Tuning a minibinder against a hemerythrin domain protein

The target is a hemerythrin domain-containing protein from Ferrovibrio, possibly a single domain of it: MSKLMEGQSAPSDAIALLEKDHREVEAMFEKFEKLESKAEKGQLAAKICTALTVHTMIEEEILYPPAHKKIEHDLVDEAIVEHNGAKQLIAEIEAMKPSEHLYDAKVKVLSEYIKHHVKEEQDEMFPQLRSSGIDLRKLGEQLMQRKVELLGQMGGRA

The starting design is a 94-residue minibinder: GAEEMKKAIIEITGQYLSPEEIEDFRNLPDEAMKYFESVLETYQEYKADLDELKASGEASESLIKELENALQNLINLMVIVVRRLIRRNRKAQQ

Predicted structure:
Amino acid sequence: MSKLMEGQSAPSDAIALLEKDHREVEAMFEKFEKLESKAEKGQLAAKICTALTVHTMIEEEILYPPAHKKIEHDLVDEAIVEHNGAKQLIAEIEAMKPSEHLYDAKVKVLSEYIKHHVKEEQDEMFPQLRSSGIDLRKLGEQLMQRKVELLGQMGGRA
Amino acid sequence: GAEEMKKAIIEITGQYLSPEEIEDFRNLPDEAMKYFESVLETYQEYKADLDELKASGEASESLIKELENALQNLINLMVIVVRRLIRRNRKAQQ
């Protein structure tokens, strides 16, 4: 357990971990808009889609169940609806080639979904989590452990 | 301005909203329009692209359908945001 975390910047709690993921994905969307090469666009979009897939999975498996018990459940229900919209867009992008005429447009639509989802979590959900009594440090450890497991399964870290 | 944005959003999303939801949206504070700036700009850009493709008469049906799907996804997002904001505004008034 501690060995998996030694070589990485350890977030202080669940919210810090998730906010870091948000900043990283936002930076990747900004970079995508500046790329000209279709091959580079394809590579970066794949990274975005993988990061979002892992992010939504760890939220649904680890964050949302205790949150649903402790904060306004509508916030969690709405986040899941947003996740479902994003998952469908991710599947569409992953089925497209970067050479297709509307590839960039589909990535832009995904970025609009993520922008609203991130803002909703940071403005509404996370403040309620901070006042909820949930042990956010313990939850952050669980989120990080699951994130590492999923990334190993999906990309092969070898 | 805010009034122009509200009119545009109602024109785009109104068929998916009840008359009560439309009225509640009109009554949102002007500051709430900040949540629509990026998605509305993107929608308007892609709508203009669609109109241009249709006017050319030479665009493929599959290209037109894919752009219409992208526009529908943006509409769906705006409807989600409208409903979230009107629900929040109702709670703040209670």

The binder's third and fourth helices lie against a mostly helical site. On the target, Leu89, Leu102, Ala105, Val109, Tyr113 and His116 offer nonpolar or ring surfaces, while Glu72, Glu78, Glu82, Glu120 and Glu124 form an acidic stretch. All structures and outcomes here are computed rather than measured, with each mutation judged from a predicted interface. Every trial starts from the working design, the best so far.

The first trial combines p.Ala70Pro and p.Leu77Asn. The binder's Ala70 grazes target Lys106 and Val109, and its Leu77 rests against target Glu112, Tyr113 and His116. Predicted binding goes down. Pro70 sits more closely against its neighbours and reaches target Leu89, but Asn77 loses Glu112, and the binder's Tyr35 and Thr42 lose hydrogen bonds. Proline can strain a helix and asparagine is polar where leucine was greasy, so either could be responsible.

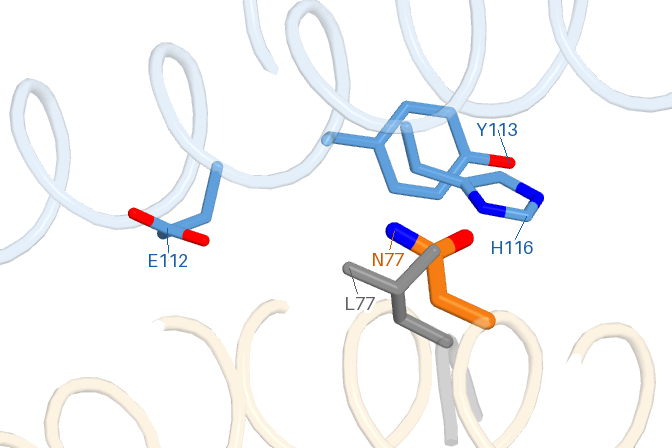
The p.Leu77Asn mutation beside target Glu112, Tyr113 and His116, with the old side chain gray, the new one orange and target residues blue. Dashes in these pictures mark polar contacts in a single prediction; the text counts only contacts that most of the models share.

Next come p.Val81Thr and p.Arg88Thr. The binder's Val81 leans on target His116, and its Arg88 forms salt bridges with target Glu120 and Glu124. This form is predicted to perform far worse than the working design. Thr81 hydrogen-bonds to His116 and Thr88 to Glu124, but the salt bridges are gone. Lost charge pairing is a plausible cause, though the extra polarity at 81 may contribute.

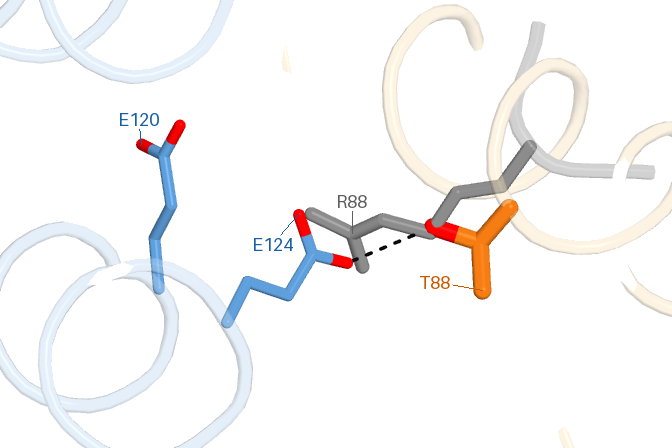
The p.Arg88Thr mutation with target Glu120 and Glu124.

The third trial changes the same bridging arginine alone, with p.Arg88Asn. The predicted affinity is compromised. Asn88 manages only a hydrogen bond to target Glu124. As with threonine, a short neutral side chain seems a poor substitute for a long positive one among these glutamates.

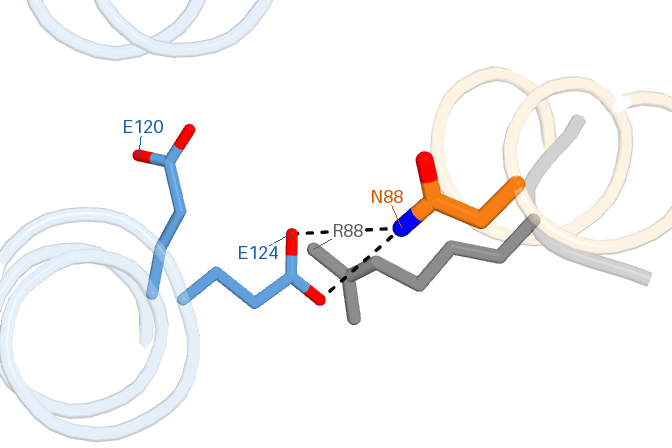
The p.Arg88Asn mutation with target Glu120 and Glu124.

The fourth trial pairs p.Leu53Met with p.Asn73Leu. The binder's Leu53 has no consistent target contact, and its Asn73 makes a backbone hydrogen bond with target Tyr113. Modelled binding goes up. Leu73 keeps that bond and settles against target Leu89 and Tyr113, while Met53 just brushes target His101. Covering nonpolar surface at 73 is the likelier explanation, although neither mutation is tested alone. Both enter the working design.

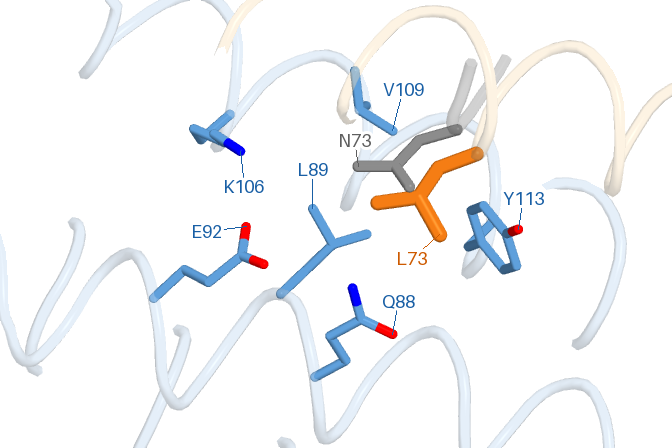
The p.Asn73Leu mutation among target Gln88, Leu89, Glu92, Lys106, Val109 and Tyr113.

The fifth trial introduces p.Asn69Gln and p.Arg84Tyr. The binder's Asn69 hydrogen-bonds to target Glu92, and its Arg84 bridges to target Glu78 and Glu82 while lying against Glu120. In the prediction, this form does worse than the working design. Gln69 only skims target Lys106. Tyr84 contacts target His116, Glu120 and Glu124 but forms no salt bridges, and the binder's Arg88 loses its bridge to Glu124. The ring's contacts apparently fail to repay the polar interactions lost across the two positions.

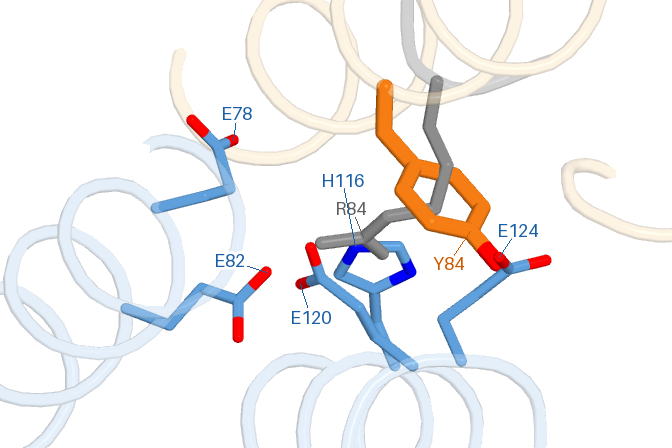
The p.Arg84Tyr mutation with target Glu78, Glu82, His116, Glu120 and Glu124.

On the third helix, p.Val39Asn comes with p.Tyr46Lys. The binder's Val39 lightly touches target Glu112 and His116, and its Tyr46 covers target Ala105 and Lys108. The computed affinity is severely compromised. Asn39 lies against Glu112 with a backbone hydrogen bond, while Lys46 keeps only Ala105. Asparagine's weak helix preference or a new positive charge near Lys108 could matter, but the trial cannot separate them.

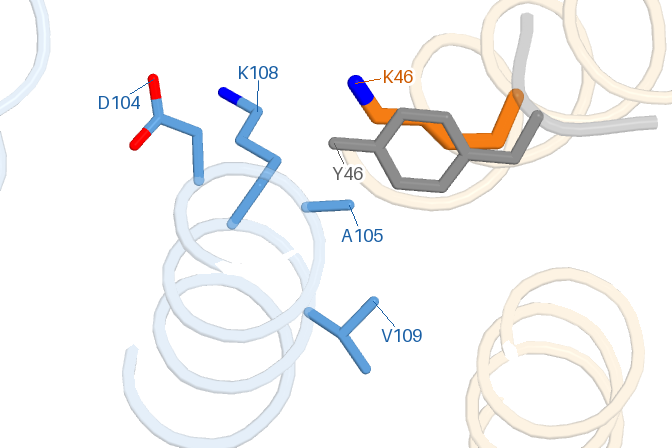
The p.Tyr46Lys mutation with target Asp104, Ala105, Lys108 and Val109.

The seventh trial is p.Leu77Ser, at the binder leucine that spans target Glu112, Tyr113 and His116. Predicted binding drops sharply. Ser77 retains only Tyr113, suggesting that a small polar side chain leaves this central spot underfilled.

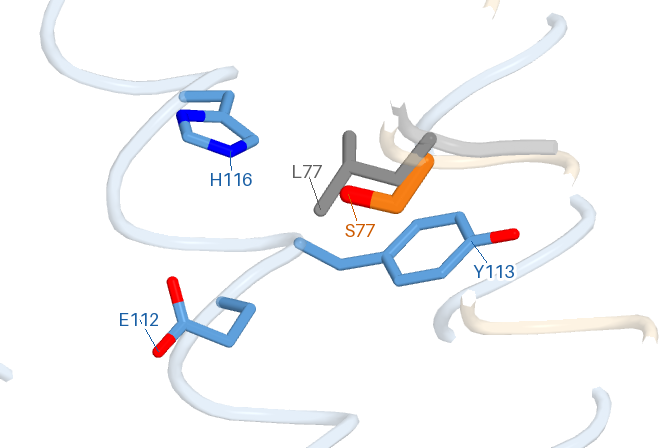
The p.Leu77Ser mutation with target Glu112, Tyr113 and His116.

The same leucine is replaced in the eighth trial, p.Leu77Arg. This form is modelled as far worse than the working design. The binder cannot be placed reliably, so no new contacts can be read. Together with serine and asparagine, the result suggests that this spot needs a nonpolar fit that length alone cannot supply.

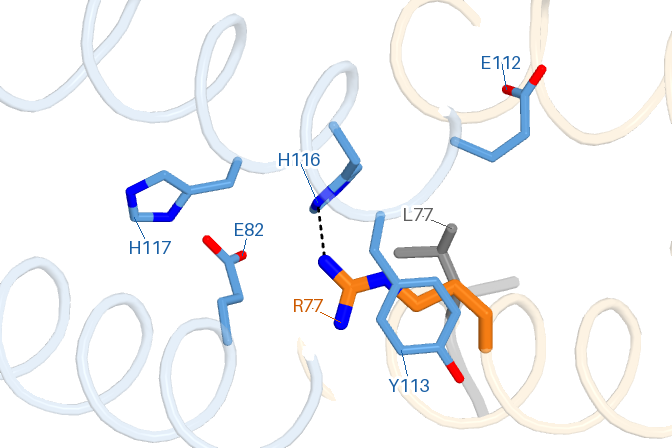
The p.Leu77Arg mutation with target Glu82, Glu112, Tyr113, His116 and His117.

The ninth trial makes p.Asn76Asp and p.Lys91Arg. The binder's Asn76 grazes target Tyr113, and its Lys91 forms a salt bridge with target Glu72. The expected affinity is roughly conserved. Asp76 stays marginal and Arg91 keeps the bridge, so either positive residue seems to serve at 91. Neither mutation is carried forward.

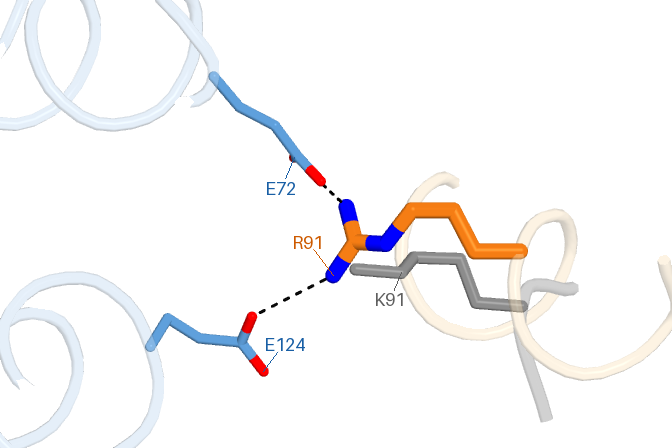
The p.Lys91Arg mutation with target Glu72 and Glu124.

Then p.Tyr46Ala is combined with p.Ile80Lys. The binder's Tyr46 lies on target Ala105 and Lys108, and its Ile80 brushes target Val81 and Glu82. Computed binding goes down. Ala46 has only slight contact with target Val109, while Lys80 bridges to target Glu78, Glu82 and Glu120. The binder shifts, and its Leu73 loses the hydrogen bond to Tyr113, its Leu77 leaves Glu112 and its Val81 leaves His116. New salt bridges apparently cannot offset a disturbed centre, whichever mutation causes the shift.

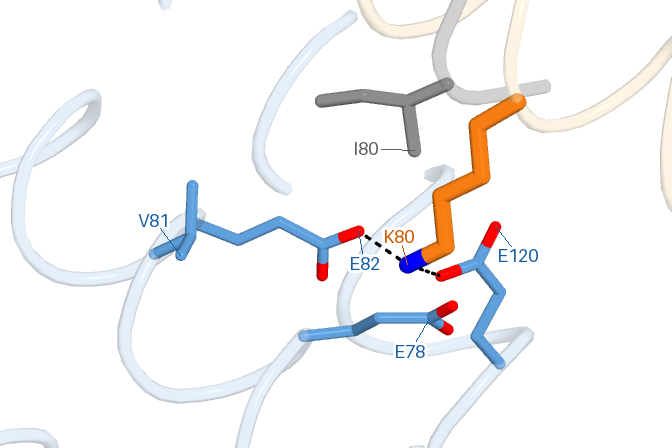
The p.Ile80Lys mutation with target Glu78, Val81, Glu82 and Glu120.

The eleventh trial joins p.Glu66Met and p.Leu74Phe. The binder's Glu66 skims target Leu102 and Lys106, and its Leu74 sits against target Val109 and Glu112. This form is predicted to fare far worse than the working design. No dependable arrangement of the complex emerges. Phenylalanine may be too bulky here, or the charge at 66 may matter, but there are no contacts to settle it.

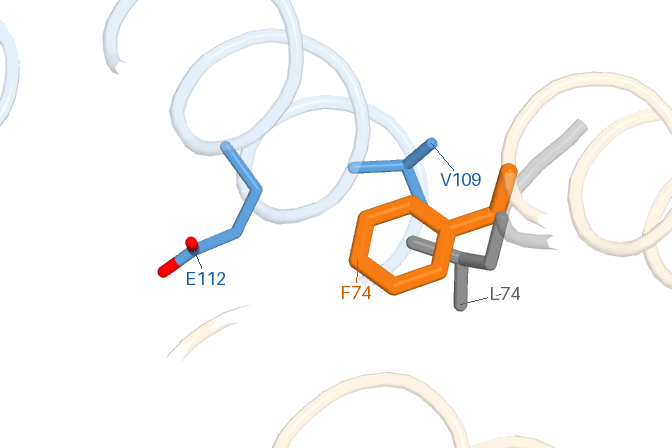
The p.Leu74Phe mutation with target Val109 and Glu112.

The twelfth trial, p.Tyr46Arg, changes only the binder tyrosine that covers target Ala105 and Lys108. The modelled affinity is about conserved, and the working design stays unchanged. Arg46 has just a glancing contact with Ala105. The ring therefore seems dispensable, and positive charge at 46 is unlikely by itself to explain the sixth trial.

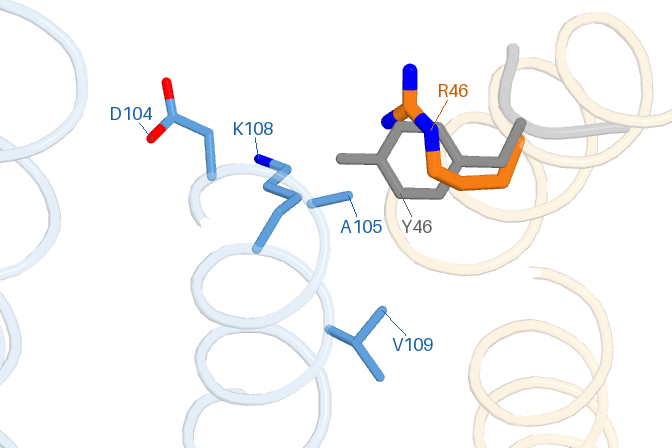
The p.Tyr46Arg mutation with target Asp104, Ala105, Lys108 and Val109.

Next are p.Arg84Val and p.Arg87Gly. Both binder arginines bridge to target Glu78, and Arg84 also pairs with target Glu82. Predicted binding falls steeply. Val84 merely touches Glu78, and Gly87 has no lasting contact. Stripping positive charge from opposite the acidic stretch probably accounts for this, and glycine may also loosen the helix.

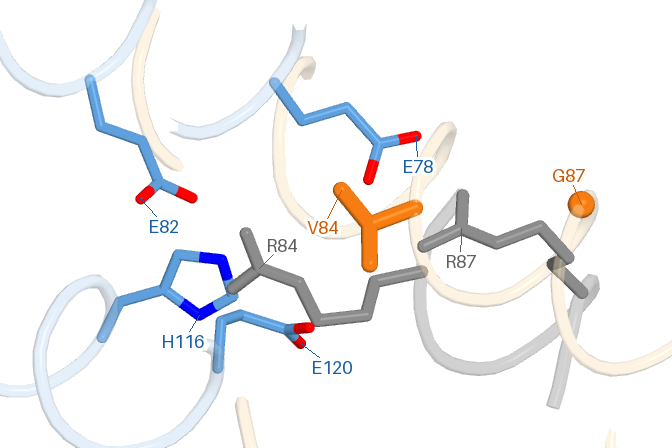
The p.Arg84Val and p.Arg87Gly mutations with target Glu78, Glu82, His116 and Glu120.

The fourteenth trial is p.Ala70Leu, at the binder alanine that grazes target Lys106 and Val109. This form is predicted to perform better than the working design. Leu70 nestles against target Ala105, Lys106 and Val109. The binder's Tyr46 gains contact with Val109 and its Glu66 with Lys106, though its Leu74 leaves target Glu112. Leucine likely fills space that alanine left open, while suiting a helix better than proline. The mutation is carried forward.

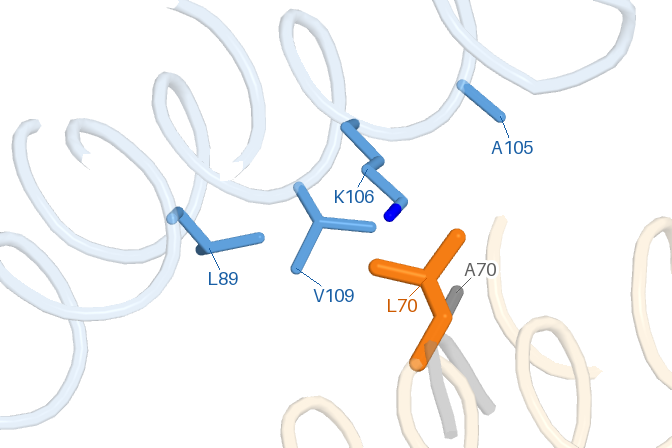
The p.Ala70Leu mutation with target Leu89, Ala105, Lys106 and Val109.

The fifteenth trial, p.Val39Glu, alters the binder valine that lightly touches target Glu112 and His116. The computed affinity is essentially conserved. Glu39 contacts both and hydrogen-bonds to His116, but brings its negative charge close to Glu112. These effects may cancel, and the mutation is not kept.

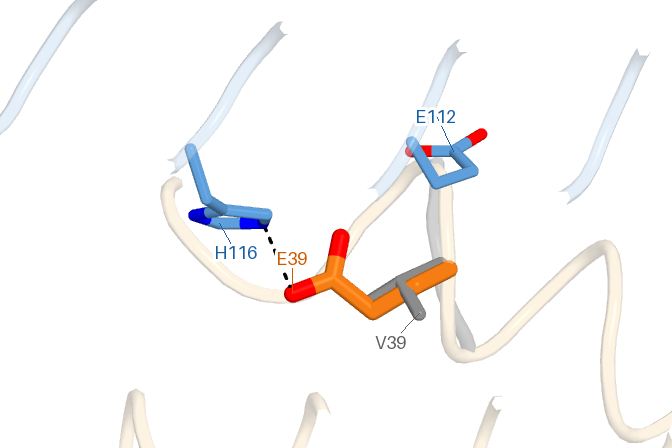
The p.Val39Glu mutation with target Glu112 and His116.

The best design carries p.Leu53Met, p.Ala70Leu and p.Asn73Leu, and is predicted to bind far better than the start, with a confidently modelled interface: GAEEMKKAIIEITGQYLSPEEIEDFRNLPDEAMKYFESVLETYQEYKADLDEMKASGEASESLIKELENLLQLLINLMVIVVRRLIRRNRKAQQ

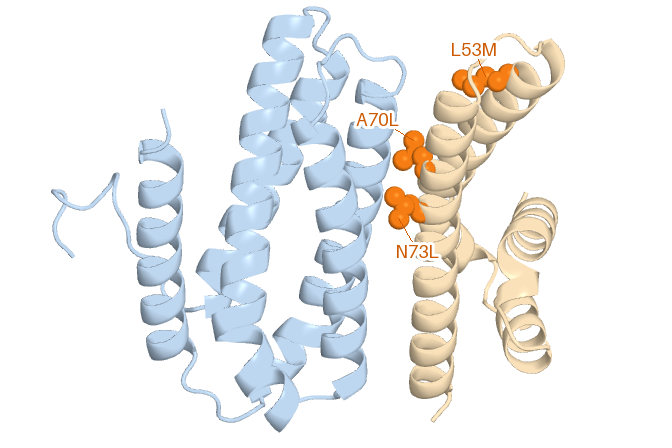
The final complex, with the target pale blue, the binder pale orange and the side chains that differ from the start as orange spheres.

The predictions favor a binder whose fourth helix presents a nonpolar stripe followed by a positive one. Leucines at binder positions 70, 73, 74 and 77 cover target Leu89, Ala105, Val109 and Tyr113, with Leu77 and the binder's Val81 meeting target His116. Long positive side chains at binder positions 84, 87, 88 and 91 pair with target Glu72, Glu78, Glu82 and Glu124. Binder positions 39, 46 and 76 tolerate some substitutions without a predicted gain. The predictions argue against polar or charged residues at 77 and against neutral replacements for the arginines. Less certainly, since these came in paired mutations, they also disfavor an aromatic ring at 74 and extra salt bridges that come at the cost of the central fit.